# Designing a minibinder for a PH domain-containing protein

The target is a PH domain-containing protein from Bacillaceae.

Target sequence: MLISHPYIKVNRKIMNNEQHLIEIEENLVLYKDKVISASDYFHLQDVLDMSFKSISGDSGFLYLHTNRGVFSFHTKTNPVEFIHFYHHLKEKR

Starting minibinder: MSEEEEREIEEIREMLAERVPLSKDDLEWLVEMARKALRWNPDLVFSFLQQFASDQAYAYGEDTSALEEVIREMEERIRRRRRQ

Predicted complex (target, then binder):
């Protein structure tokens, strides 16, 4: 494990015919050869870019552009260091 | 990129600028992300735009039906052109 960053995962639950949104904190984890979230496993070679769009203050969305599509991760803190580690790994290739 | 791809990126920029209340920096960021998606896999452009709209709706907790309508119209227009 090189670095991890917490993100908010939203689960939709239906209780008594009503929709409820449940927020759960998970971690996005960078390894030398992969990126792992609570729901997905990405080989590093399949992650083409990683960027962050701020919403308010340090909070915003981290976007992974992959060969399987675009995945977003809601973060409450700016993942600038996580992204820097990712780019560092891609540069040495 | 081809002339057609550059034209599509400019169309996306214009539609976003006209119909979505974005700062200049946000608009340029979205256009750059769409450009990257287009170079890699054109179908990712719409996946990205829809994901971004969904994230904006969640983050602000507001009715985003108008924003989603604009994105859907852009998607239909561009996909229709490509099917010809």

All structures and binding changes here are computed predictions, and none is confirmed by measurement.

## The binder's helices against the target's strands

Per the model, D55F probably impairs recognition of the target severely. In the starting design, our first reference, D55 on binder helix 3 packs against target F61 and Y63 and hydrogen-bonds to target Y63 and S72. The mutant cannot be placed reliably on the target. Phenylalanine is bulkier and cannot make those bonds, so the site likely needs a compact acceptor.

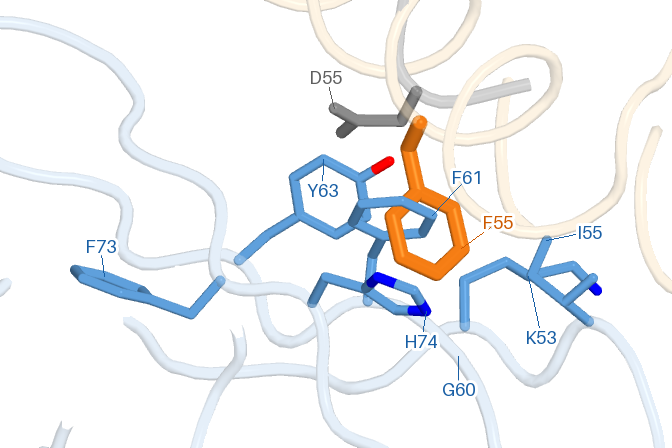
D55F overlaid on the reference pose near target F61 and Y63, with the old side chain gray, the new one orange and target residues blue. Only one of the repeated predictions is pictured each time, with dashes for its possible hydrogen bonds; the text follows the consensus of the predictions, so the two can differ.

For W40Y/F52Y, the predicted direction of binding is upward. On helix 2, Y40 keeps tryptophan's packing against target L48 and adds a hydrogen bond to its backbone. Position 52, on helix 3, only grazes the target before and after. Binder M33 and S47 gain packing on target S51 and V70, respectively, while A59 leaves target I55. The new bond is a plausible cause, though neither edit is tested alone. This mutant becomes the reference.

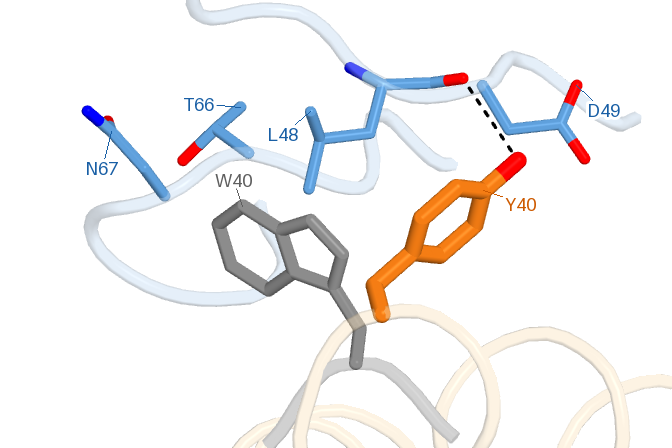
W40Y beside target L48, D49, T66 and N67.

## Position 58 and the surrounding interface

What D26N/Q51H/Y58F does to predicted binding is weaken it greatly. On helix 2, the salt bridge from D26 to target K53 becomes a neutral hydrogen bond. On helix 3, H51 bonds to the backbone of target V70, giving up glutamine's contacts with target Y63 and S72. F58 still packs on target V10 and adds H74, but lacks the hydroxyl that bonded to target E23. Any of these changes could contribute, and none is kept.

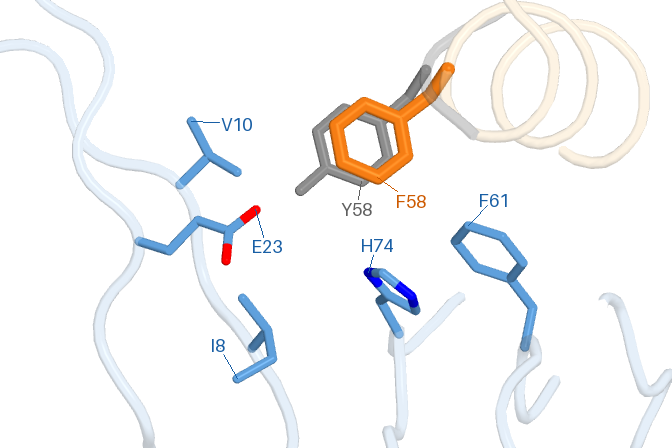
Y58F among target V10, E23, F61 and H74.

Mutant W29L/Y40Q/Y58S brings a large loss of predicted affinity and has no dependable pose. Three aromatic rings go at once: W29 on helix 2 lies against target K53 and Y63, Y40 against target L48, and Y58 against target V10. The smaller replacements presumably cover too little surface. The reference stands.

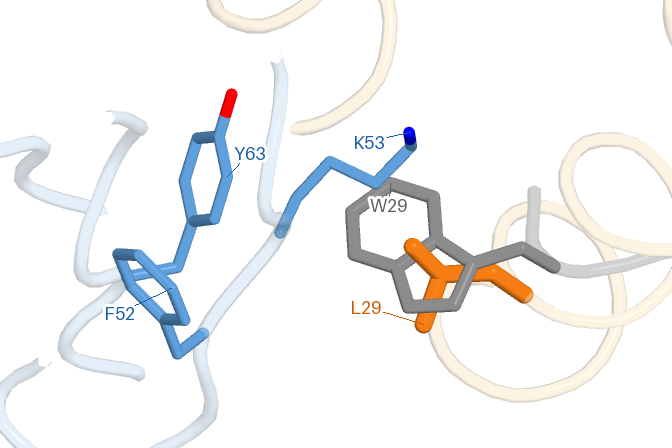
W29L beside target F52, K53 and Y63.

When S47M/Y58E is introduced into the reference, modelled binding is essentially unchanged. On helix 3, S47 packs on target V70 and bonds to its backbone, whereas M47 only brushes it. E58 loses the tyrosine's contacts with target V10 and E23. Meanwhile binder Y60 gains contacts with target S59, F61 and H74, which may compensate. Y58 is thus dispensable in this setting, but neither edit is carried forward.

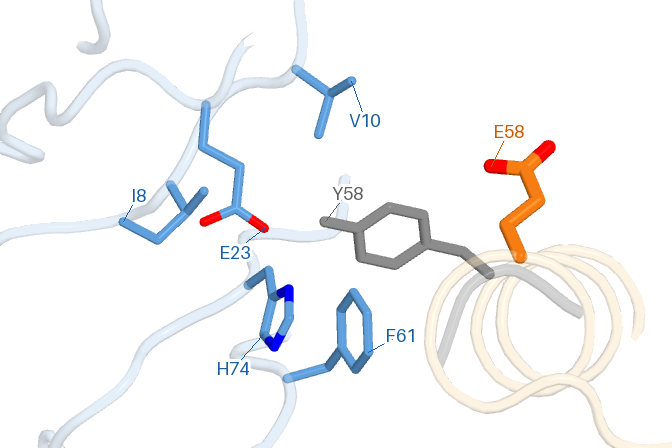
Y58E among target V10, E23, F61 and H74.

## Salt bridges and hydrogen bonds

According to the model, K36R probably enhances recognition of the target. Both lysine and arginine at this helix 2 position form a salt bridge with target D49, and binder L44 now gains packing on target H65 and V70. Arginine's broad guanidinium group suits a carboxylate and may seat the helices better. As the only edit, K36R earns the credit and joins the reference.

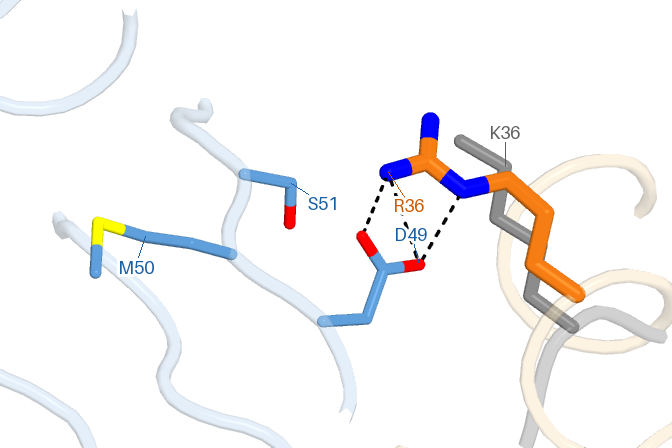
K36R beside target D49, M50 and S51.

With D55E/Y60W, predicted binding moves sharply downward. E55 keeps its charge and its bond to target S72, but loses the one to target Y63. W60, on helix 3, still packs on target I55 without tyrosine's bond to that backbone. Glutamate's extra methylene may spoil the geometry that lets aspartate reach both hydroxyls, though W60 could share the blame. Both edits are dropped.

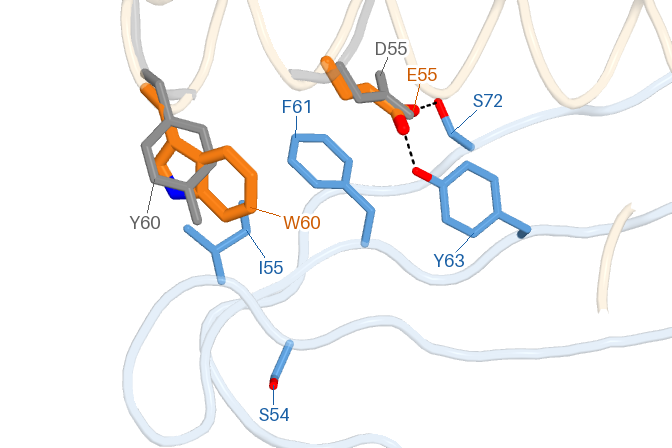
D55E and Y60W with target I55, F61, Y63 and S72.

The expected effect of Y40K/Q51R/Y52F is to leave binding about as it is. K40 packs on target L48 without the backbone bond. R51 keeps glutamine's packing on target Y63, V70 and S72 but loses the bond to S72, and binder position 52 stays peripheral. Long side chains can pack through their hydrocarbon stems, and a new bond from binder R36 to the backbone of target M50 may offset the losses. The reference is unchanged.

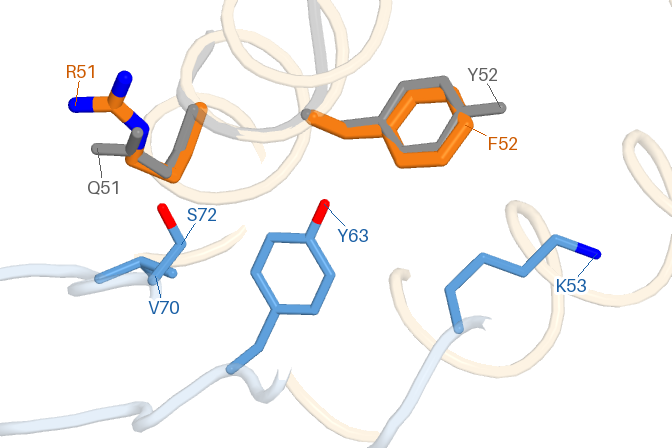
Q51R and Y52F with target K53, Y63, V70 and S72.

## Packing along helices 2 and 3

Mutant Q56M gives predicted affinity on a par with the reference. Q56, on helix 3, has no lasting contact with the target, while methionine packs on target I55. The pairing is chemically sensible, yet an added contact need not bring a gain. The edit is not kept.

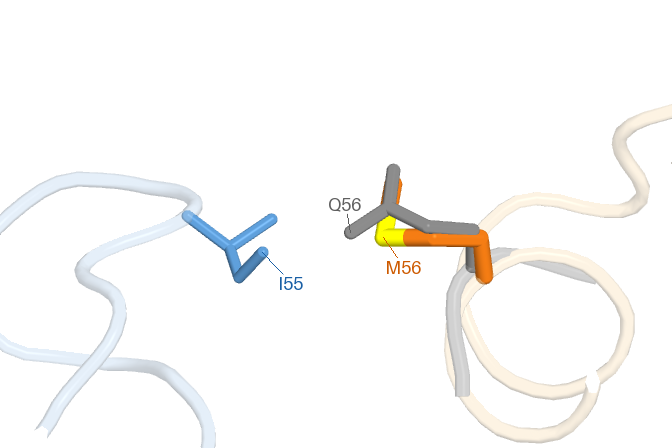
Q56M beside target I55.

When M33I/Y60V/I78A enters the reference, computed binding improves. On helix 2, I33 only skims target S51 and H65, where methionine packs. V60 stays against target I55 but loses the backbone bond, and position 78, on helix 4, has no steady target contact either way. Binder W29 gains packing on target F52, while Y58 leaves target F61. These contacts do not clearly explain the gain. All three edits are carried forward.

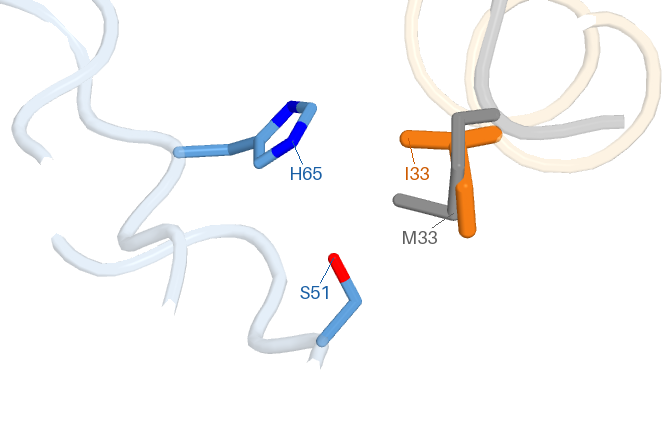
M33I beside target S51 and H65.

Per the model, D26I/F48Y/A59G probably does serious harm to recognition of the target. I26 cannot form the salt bridge with target K53, although binder D25 takes it up. On helix 3, Y48 packs on target Y63, H65 and V70 just as phenylalanine does, while G59 lacks the methyl group that rests on target F61. The shifted charge, a hydroxyl in a packed site or the helix-loosening glycine could each be costly. The reference stays.

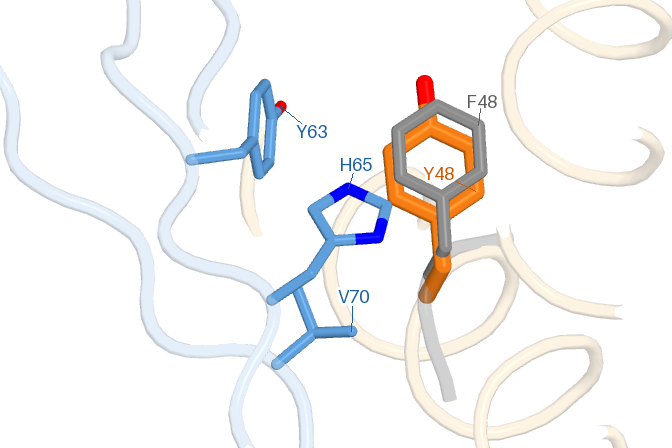
F48Y against target Y63, H65 and V70.

For L44M/Y52L, the predicted direction is steeply downward. L44, on helix 3, packs on target G69 and V70, whereas M44 packs on target H65 instead. L52 lies more closely against target K53 and Y63 than tyrosine does, but binder S47 loses its packing on V70. Weaker cover of target V70 is one possible reason, and the pair is discarded.

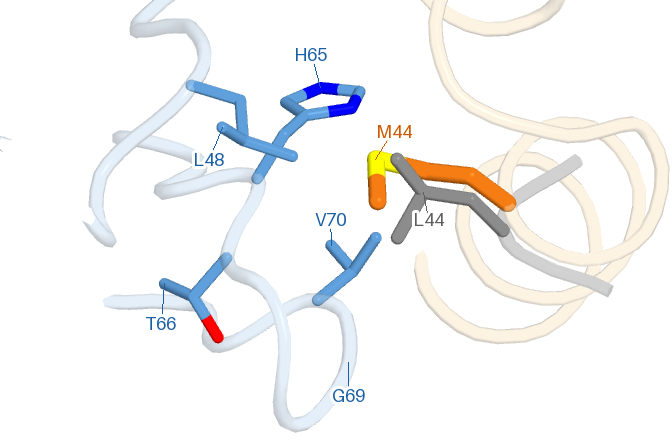
L44M among target H65, G69 and V70.

What D26W/L44N does to modelled binding is weaken it markedly. W26 packs on target K53 in place of the salt bridge. N44 keeps leucine's contacts and adds a bond to the backbone of target T66, but binder Y40 loses its backbone bond, and W29 and Q51 lose some packing. The new contacts apparently cannot repay the loss of a charge pair and a hydrophobic side chain. Neither edit is kept.

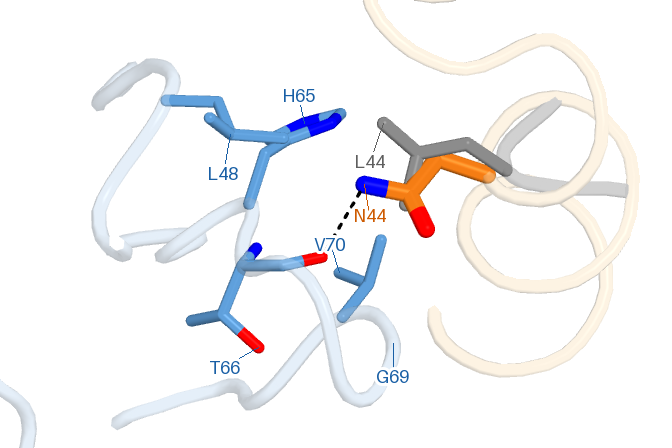
L44N among target T66, G69 and V70.

## The charged contacts and helix 3

Mutant D26F/R36M/Q51E shows a large drop in predicted affinity, with no trustworthy placement on the target. The edits remove the charges that pair with target K53 and D49, and put a carboxylate where Q51 packs on target Y63, V70 and S72. Losing both salt bridges is a likely cause, but the effects cannot be separated. The reference holds.

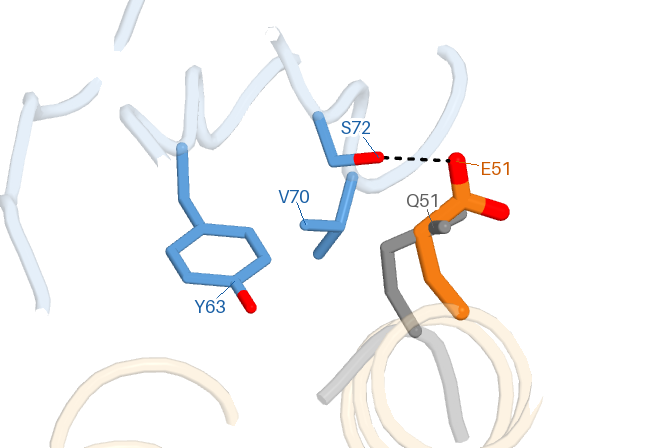
Q51E beside target Y63, V70 and S72.

When P42V/A57G is introduced, binding is predicted to improve. Both positions lie on helix 3, and neither contacts the target steadily before or after. The only contact change is the loss of the bond from binder Y58 to target E23, which does not explain a gain. An indirect effect on the helix is possible. The mutant becomes the reference.

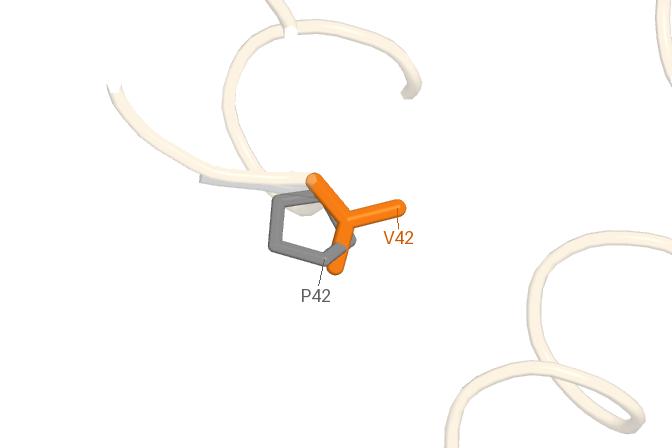
P42V, with no target residue close enough to be drawn.

By the model's account, R36S/D55E probably impairs recognition of the target severely, and no reliable pose emerges. Serine lacks the charge and reach with which R36 engages target D49 and the M50 backbone. E55 again lengthens the side chain that bonds to target Y63 and S72. Either could be responsible, and both are dropped.

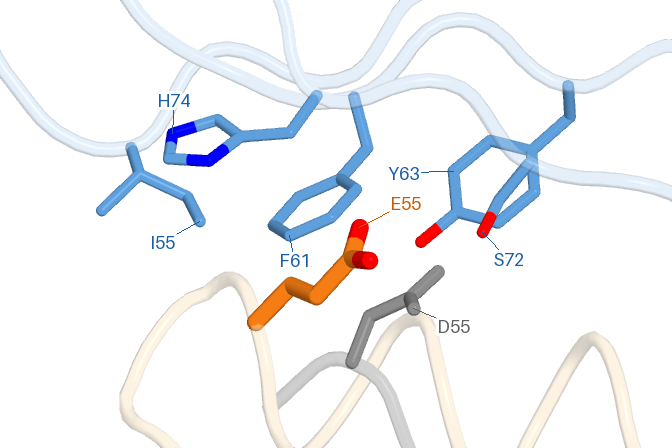
D55E overlaid on the reference pose near target F61, Y63 and S72.

## What the target wants

The best design carries M33I/K36R/W40Y/P42V/F52Y/A57G/Y60V/I78A. It is predicted to bind far better than the start, with a confidently modelled interface.

Its sequence is: MSEEEEREIEEIREMLAERVPLSKDDLEWLVEIARRALRYNVDLVFSFLQQYASDQGYAVGEDTSALEEVIREMEERARRRRRQ

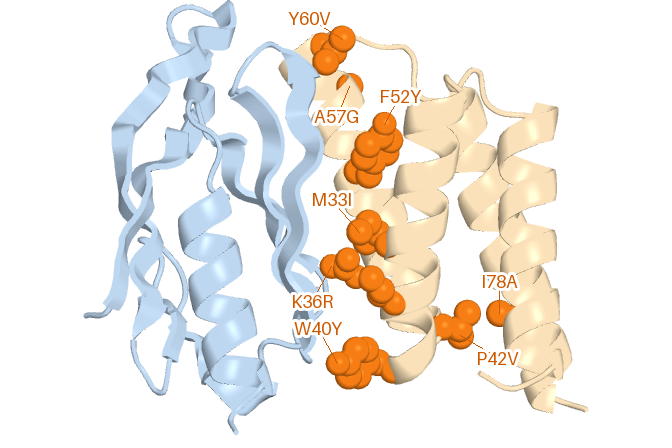
The whole complex, with the target pale blue, the binder pale orange and side chains that differ from the start as orange spheres.

On binder helix 2, the predictions favor complementary charges: aspartate at 26 for target K53, and arginine over lysine at 36 for target D49. Alongside them, W29 covers target F52, K53 and Y63, and Y40 packs on target L48 and bonds to its backbone.

On helix 3, they favor hydrophobic L44 and F48 against target H65 and V70, with small A59 and V60 against target F61 and I55, respectively. Aspartate at 55 bonds to target Y63 and S72. S47 and Q51 add hydrogen bonds to the V70 backbone and S72, though both can be replaced in some combinations, as can Y58.

The clearest edit to avoid is phenylalanine at 55, which is predicted to be damaging on its own. Every mutant that puts glutamate there, replaces D26 or L44, or removes the positive charge at 36 also fares much worse. Those edits always come with others, so they are grounds for caution rather than proven causes.